# Side-chain replacements in a minibinder against D,D-heptose 1,7-bisphosphate phosphatase

The target is a bacterial D,D-heptose 1,7-bisphosphate phosphatase.

Target sequence: MGARRAIFLDRDGVINENRPDYVKSLAEFIFLPGVSAALRQLAALEMPIVVVSNQSAIHRGLVAQATVDAITRAMQEHIETAGGRIDAVFYCPHRPDEGCMCRKPQPGLFYQAARQLDIQLAGSYVIGDALSDIQAALRIGAQPLLVLTGRGCEQVKLLDEALRRSVPIFTDLLAAAHWVRLRENGG

Starting binder sequence: MSKEEILEKLEKKAKKILKKNPGKPGLQIRKSKRTGKFSLTVYVDPNGNLSEEAEEILKEFNKVKKS

Here is the predicted structure of the unmutated complex.
């Protein structure tokens, strides 16, 4: 068997409530409705489930990396208790002005995940709430899925006509997960 | 030594590197107390790379998980 296609998830606005002032503590990390069920649905597939998230609050000095680690552990424990699974988490800590190659829509975190986890990027899924997630997905040959939680309702307006026709749009992660399950099982 | 013992040693090694290098590229390896499964958290430099130490830990982690 060759490399497996993966399911890539944004964190903020997809798993947890988006905060314009950033998630800076455990108390500010609030799961969106239906996320546990969504990750349980995805866990039934034999695909790596990988979170890829821009976390510029780290380099902005608004949250310590150790605090982000604690949030990540709590997120994963919650999901596992509900029967779901997250196999890896990749964070870009950089501010937009740092000129990095890993802050979405730059594909660097997806390339690193593919190298480390032996993932076939082409045909993988990228589920996000923002145009930057869609753009990163297109750059790596993956299928973008847009959710309307978080920033999604505002971000969908930034799609040109071609993208609006071609990018599947879902009310939330649970709806997106159901669609992925049907595609992988029915094909 | 068992795969689990190797992965637990890698978990401890990754934790020490993070503690000594706060805010720098690195990784955390986490064993779930509920499921016993291991997962990764990765932080990268501006080029999307890990440090040499983190790369070596991750290579061994992946090799052990796949075997």
């Amino acid at each position: 068997m060759g490399a497996r296609r993966a399911i890539f998830l944004d964190r903020d606005g997809v798993i947890n409530e988006n905060r314009p002032d950033y998630v800076k503590s455990l108390a500010e990390f609030i799961f969106l409705p239906g996320v546990s069920a969504a990750l349980r649905q995805l866990a039934a597939l034999e695909m790596p489930i990988v979170v890829v998230s821009n976390q510029s609050a780290i380099h902005r000095g608004l949250v310590a990396q150790a605090t982000v680690d604690a949030i990540t552990r709590a997120m994963q424990e919650h999901i596992e208790t509900a029967g779901g699974r997250i196999d890896a988490v990749f964070y870009c800590p950089h501010r937009p002005d740092e000129g990095c190659m890993c802050r979405k829509p730059q594909p660097g975190l997806f390339y690193q995940a593919a190298r480390q986890l032996d993932i076939q990027l082409a045909g993988s899924y990228v589920i996000g709430d923002a145009l930057s997630d869609i753009q990163a997905a297109l750059r790596i040959g993956a299928q973008p899925l847009l959710v309307l939680t978080g920033r999604g309702c505002e971000q969908v307006k930034l799609l040109d006509e071609a993208l609006r026709r071609s990018v599947p749009i879902f009310t939330d992660l649970l709806a997106a997960a159901h669609w992925v399950r049907l595609r992988e099982n029915g094909g | 030594m068992s795969k689990e013992e190797i992965l637990e040693k890698l978990e401890k090694k990754a934790k020490k590197i993070l503690k000594k290098n706060p805010g720098k590229p690195g990784l955390q390896i986490r064993k779930s107390k509920r499921t016993g499964k291991f997962s990764l958290t990765v932080y990268v430099d501006p080029n999307g790379n890990l440090s040499e130490e983190a790369e070596e830990i991750l290579k061994e982690f992946n090799k052990v998980k796949k075997s």

All structures and binding changes are computed rather than measured, and reflect how a prediction model rates each variant's interface.

## 1. L58→Q

L58, in the binder's second helix, rests against target Q116. Per the model, binding after L58→Q moves downward relative to the starting design, which remains the running best.

Glutamine keeps the contact and adds a hydrogen bond to Q116, but binder E55 loses its salt bridge to target R115. The new bond may not make up for that loss.

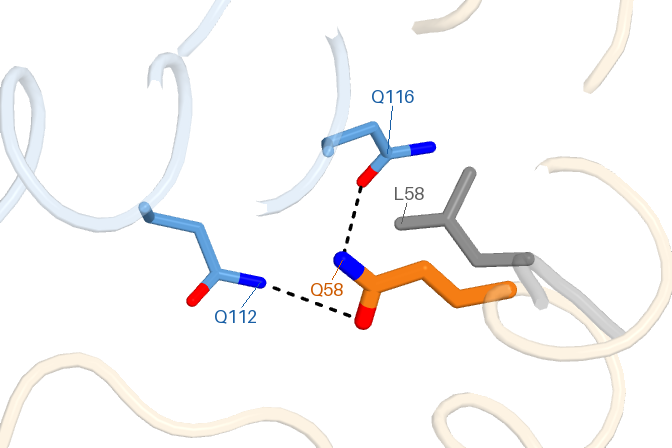
Close-up of L58→Q with target Q112 and Q116, showing the old side chain in gray, the new one in orange and target residues in blue. Dashes in these pictures mark polar contacts in a single prediction; the discussion ignores those that don't recur across predictions.

## 2. T35→A

Binder loop residue T35 only grazes target E80. T35→A is predicted to make the binder less sticky toward the target and is dropped.

Alanine has no persistent target contact. So marginal an interaction hardly explains the decline, though threonine may help shape the loop.

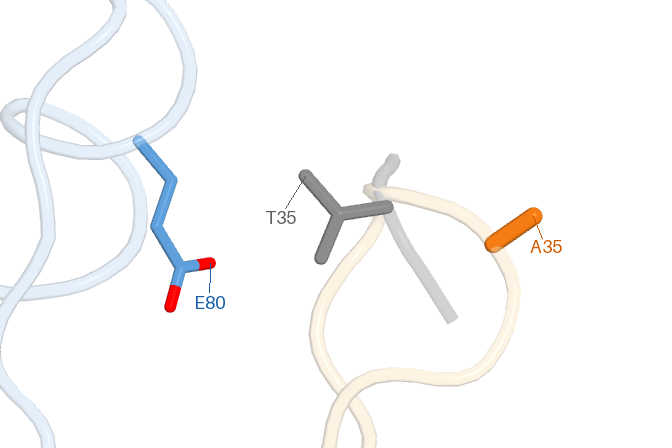
Close-up of T35→A with target E80.

## 3. L18→R

L18, in the binder's first helix, lies at the edge of contact with target Q65 and D69. With L18→R introduced, predicted affinity rises, and this mutant becomes the running best.

Arginine lies against Q65 and forms a salt bridge with D69, while the backbone of binder K24 gains a hydrogen bond to Q65. A polar side chain probably suits this polar stretch of target helix better than leucine does.

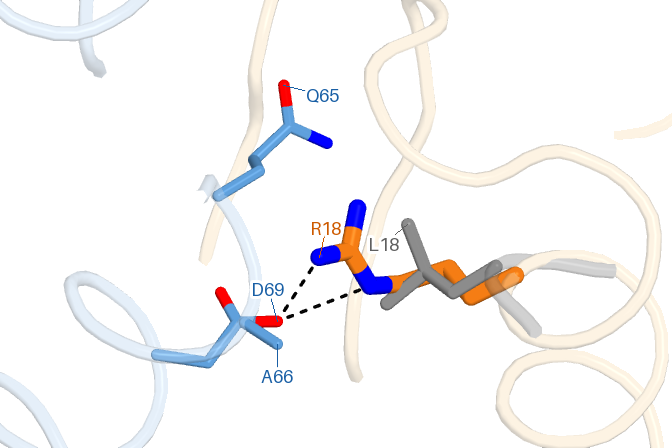
Close-up of L18→R with target Q65, A66 and D69.

## 4. V44→I

V44, on the binder's second strand, nestles against target C102 and L109 and makes a backbone hydrogen bond to target H94. The computed effect of V44→I is strongly unfavorable for binding, so valine stays.

Isoleucine retains the same partners, so the contacts do not explain the loss. The site may lack room for an extra methylene group.

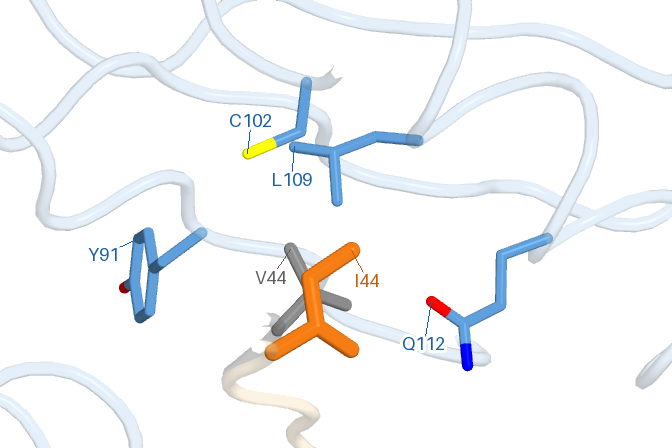
Close-up of V44→I with target Y91, C102, L109 and Q112.

## 5. K19→E

K19, in the binder's first helix, makes no lasting contact with the target. Judged against the running best, K19→E confers improved predicted binding and is carried forward alongside R18.

Glutamate also stays clear of the target. Elsewhere, binder G48 gains a backbone hydrogen bond to target Q112 and binder L50 settles against the same residue, while binder Q28 draws away from target D69. The benefit appears indirect, perhaps arising from the change in overall charge or a small shift in the binder.

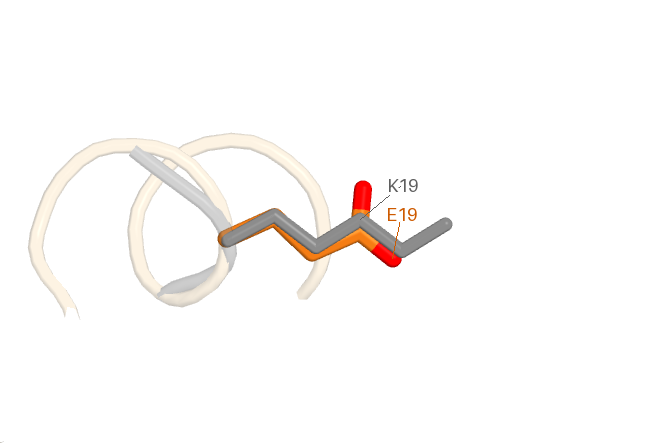
Close-up of K19→E, with no target residue near enough to be drawn.

## 6. Y43→S

Y43, on the binder's second strand, fits among target I58, Q65, V68, D69 and Y91 and hydrogen-bonds to D69. Grafting Y43→S onto the running best greatly loosens its modelled grip, and tyrosine is retained.

Serine touches only Y91, and binder G48 and L50 lose hold of target Q112. Removing the ring probably leaves a partly hydrophobic pocket unfilled.

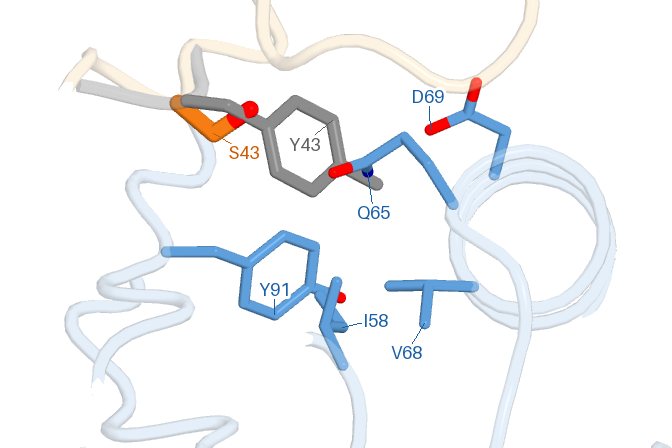
Close-up of Y43→S with target I58, Q65, V68, D69 and Y91.

## 7. N49→L

N49, in the loop after the binder's second strand, brushes target Q112. Per the model, binding after N49→L moves sharply downward, leaving the running best unchanged.

Leucine finds no stable partner, and its binder neighbors G48 and L50 both disengage from Q112. Asparagine often stabilizes turns, and may hold this loop in a shape that meets the target.

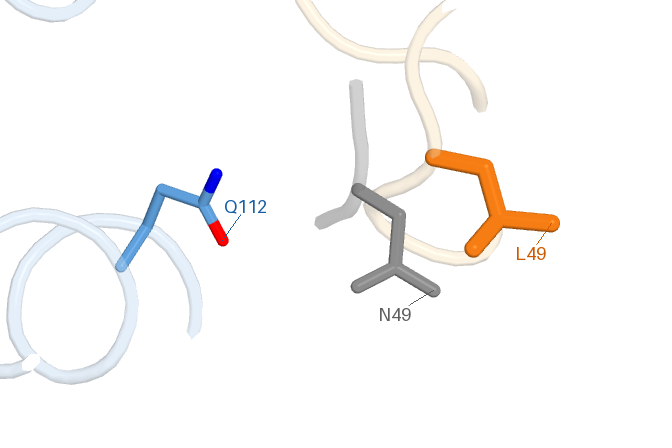
Close-up of N49→L with target Q112.

## 8. R18→N

Binder R18 forms a salt bridge with target D69. R18→N leaves the binder about as sticky as before in the prediction, and arginine stays.

Asparagine makes no sustained target contact, although binder Q28 returns to D69. The salt bridge therefore looks dispensable here, and the earlier gain may owe as much to exchanging leucine for a polar residue as to charge pairing.

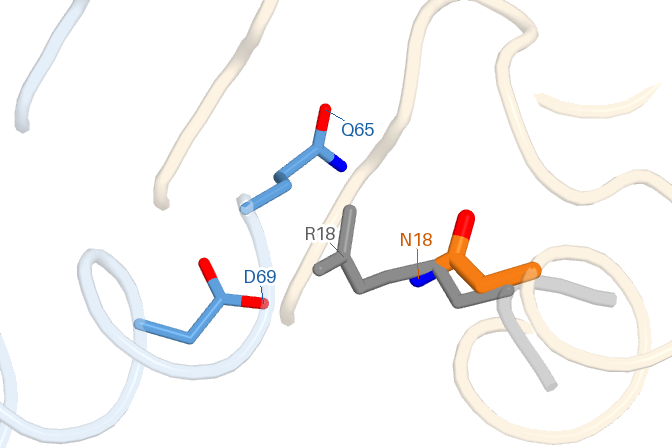
Close-up of R18→N with target Q65 and D69.

## 9. P46→H

Binder loop residue P46 sits against target H94 and C100, and its backbone hydrogen-bonds to that of target M101. With P46→H introduced, computed affinity holds roughly steady, and the replacement is not adopted.

Histidine keeps the C100 contact and the M101 bond, trades H94 for target E98 and G99, and hydrogen-bonds to the E98 backbone. The exchange seems about even, perhaps because the shared backbone bond matters most.

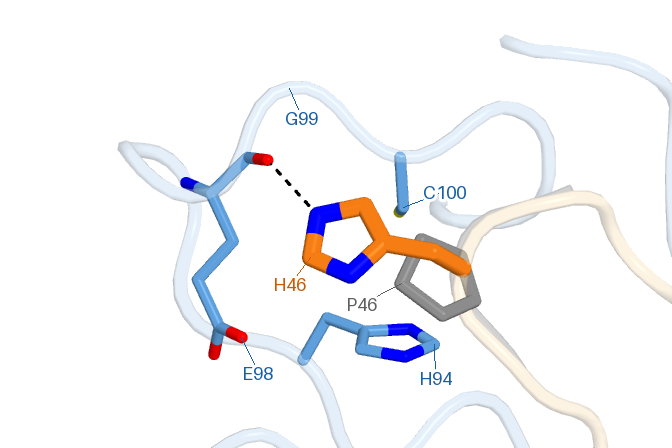
Close-up of P46→H with target H94, E98, G99 and C100.

## 10. Q28→L

Q28, on the binder's first strand, is only in glancing contact with target D69. The predicted effect of Q28→L is favorable for binding, and L28 joins R18 and E19 in the running best.

Leucine lies firmly against D69, and binder R18 regains contact with target Q65. Leucine cannot pair with a charge, so the gain more likely comes from a closer fit or a steadier strand.

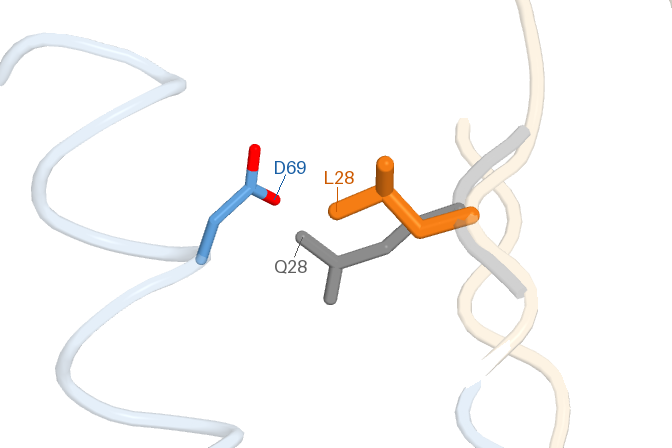
Close-up of Q28→L with target D69.

## 11. K37→R

K37, on the binder's second strand, lies near the similarly charged target R85. Judged against the running best, K37→R confers no clear change in predicted binding and is set aside.

Arginine comes into direct contact with R85 but is still positive, so any repulsion presumably persists.

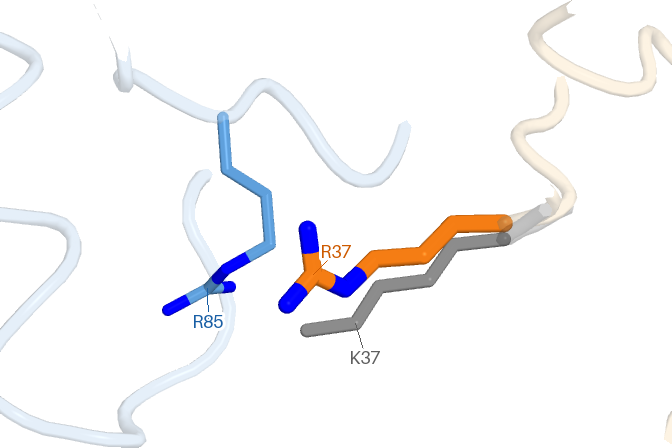
Close-up of K37→R with target R85.

## 12. N47→Q

Binder loop residue N47 just reaches target M101. Grafting N47→Q onto the running best leaves its modelled grip essentially unchanged, and asparagine is kept.

The longer amide makes no consistent target contact, suggesting that neither side chain contributes much.

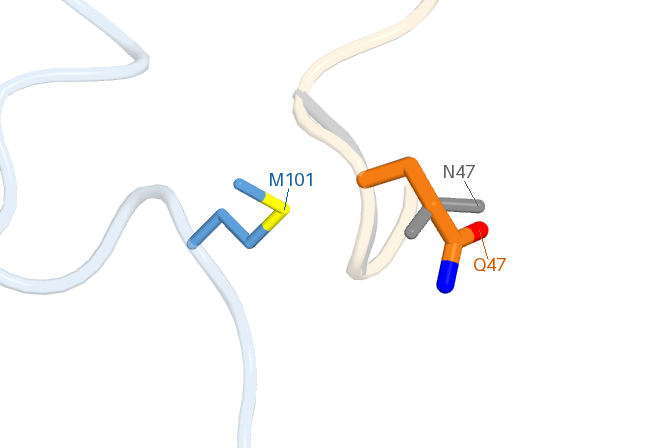
Close-up of N47→Q with target M101.

## 13. Y43→R

Binder Y43 occupies the pocket formed by target I58, Q65, V68, D69 and Y91. Per the model, binding after Y43→R moves steeply downward, and the mutant is discarded.

Arginine hydrogen-bonds to Q65 and touches target P93, but abandons the other pocket residues and forms no salt bridge with D69. Binder K24 and G48 also lose their backbone bonds to the target. Together with the serine mutant, this suggests that the pocket needs a broad, largely nonpolar ring.

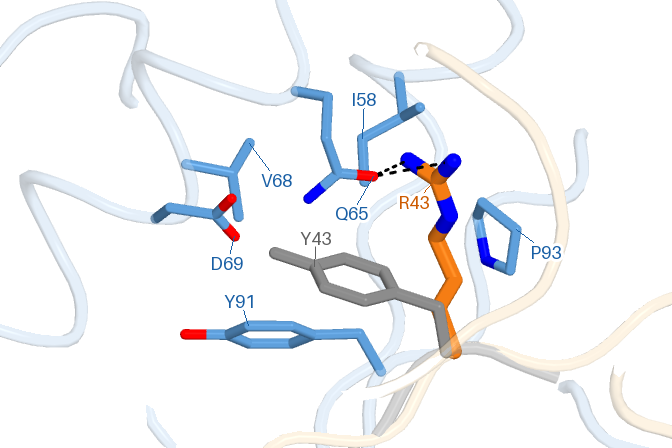
Close-up of Y43→R with target I58, Q65, V68, D69, Y91 and P93.

## 14. S39→L

S39, on the binder's second strand, hydrogen-bonds to target Q76 and touches target D87. S39→L is predicted to make the binder much less sticky, so serine remains.

Leucine spreads across target Q76, I86, D87 and A88. However, binder L40 loses its backbone bond to D87, and binder R30 its salt bridge to target E80. The bulkier side chain probably wedges the paired strands apart at this end.

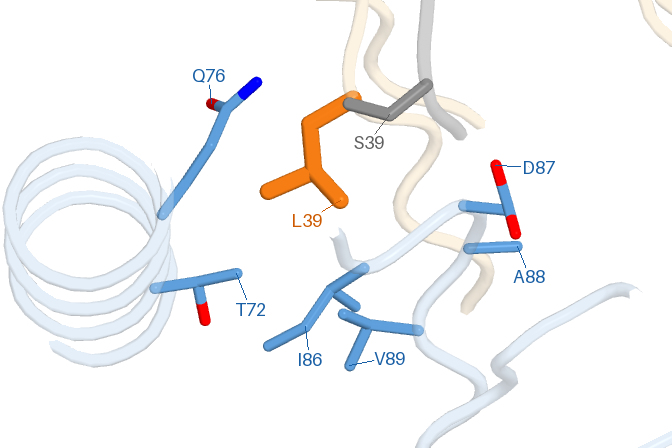
Close-up of S39→L with target T72, Q76, I86, D87, A88 and V89.

## 15. V42→L

Binder V42 pairs through its backbone with the target strand at V89 and Y91, and its side chain meets target F90. With V42→L introduced, predicted affinity falls, and the running best stands.

Leucine preserves these contacts, but binder G48 loses target Q112, and binder E55 loses target R115 and Q116. The extra length may push the binder's loop and second helix away from that target helix.

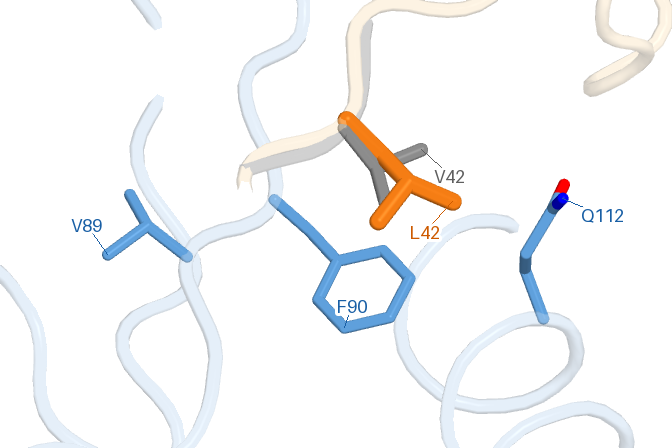
Close-up of V42→L with target V89, F90 and Q112.

## 16. R30→Q

R30, on the binder's first strand, forms a salt bridge with target E80. The computed effect of R30→Q is unfavorable for binding, and arginine is retained.

Glutamine leans on target R73 instead. Binder S32 switches from E80 to target E77, binder T35 picks up E80, and binder R18 and K24 lose target Q65. The charge pair probably helps keep this side of the binder in position.

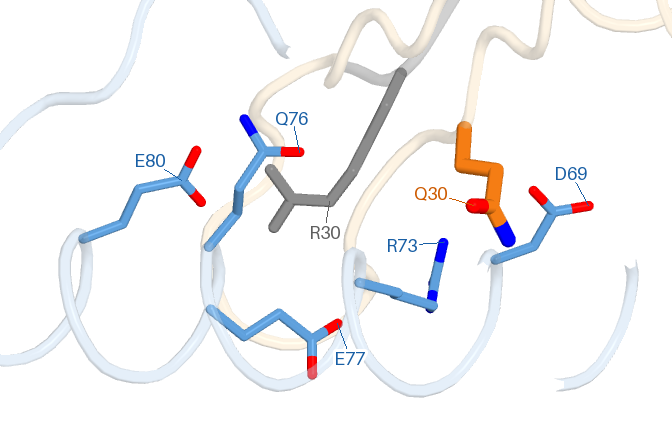
Close-up of R30→Q with target D69, R73, Q76, E77 and E80.

## 17. S39→P

Binder S39 lies beside target D87 and hydrogen-bonds to target Q76. Judged against the running best, S39→P confers about the same predicted binding and is not carried forward.

Proline touches both residues without the hydrogen bond, and the strand pairing survives. Compared with leucine, this suggests that compactness matters more here than the hydroxyl group.

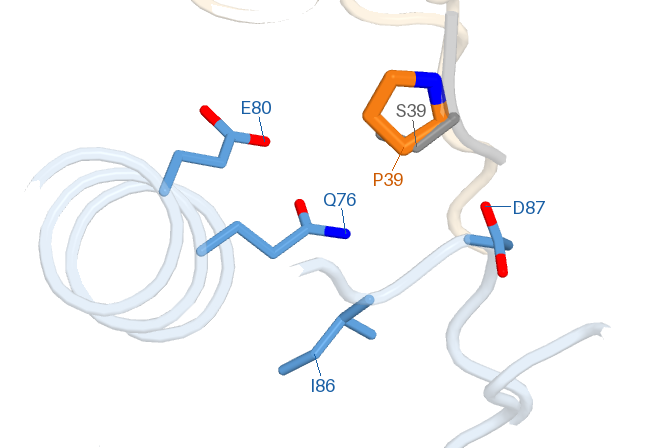
Close-up of S39→P with target Q76, E80, I86 and D87.

## The final design and what the target favors

The best design overall carries L18→R, K19→E and Q28→L. It is predicted to bind far better than the starting design, and its modelled interface is confident.

Final binder sequence: MSKEEILEKLEKKAKKIREKNPGKPGLLIRKSKRTGKFSLTVYVDPNGNLSEEAEEILKEFNKVKKS

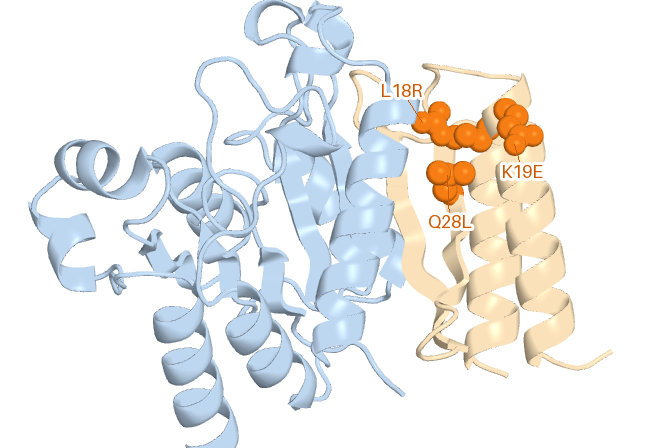
The final complex, with the target in pale blue, the binder in pale orange and side chains that differ from the start as orange spheres.

The predictions favor a binder strand that pairs, through L40 and V42, with the target backbone at D87, V89 and Y91. Along that strand, they favor tyrosine at 43 for the pocket around target I58, V68 and Y91, valine at 42 against target F90, valine at 44 against target C102 and L109, and a compact residue at 39.

Around this core, the model prefers binder R30 opposite target E80, and an intact set of contacts from binder G48, E55 and L58 to target Q112, R115 and Q116. Near target Q65 and D69, it favors a polar residue at binder position 18 and leucine at 28. Binder E19, T35 and N49 are also preferred despite little or no direct contact, whereas positions 37, 46 and 47 tolerate the replacements tried.

The predictions argue against adding bulk at binder positions 39, 42 or 44, removing the ring at 43, or neutralizing R30. They also disfavor gaining a local contact at the cost of interactions elsewhere in the interface.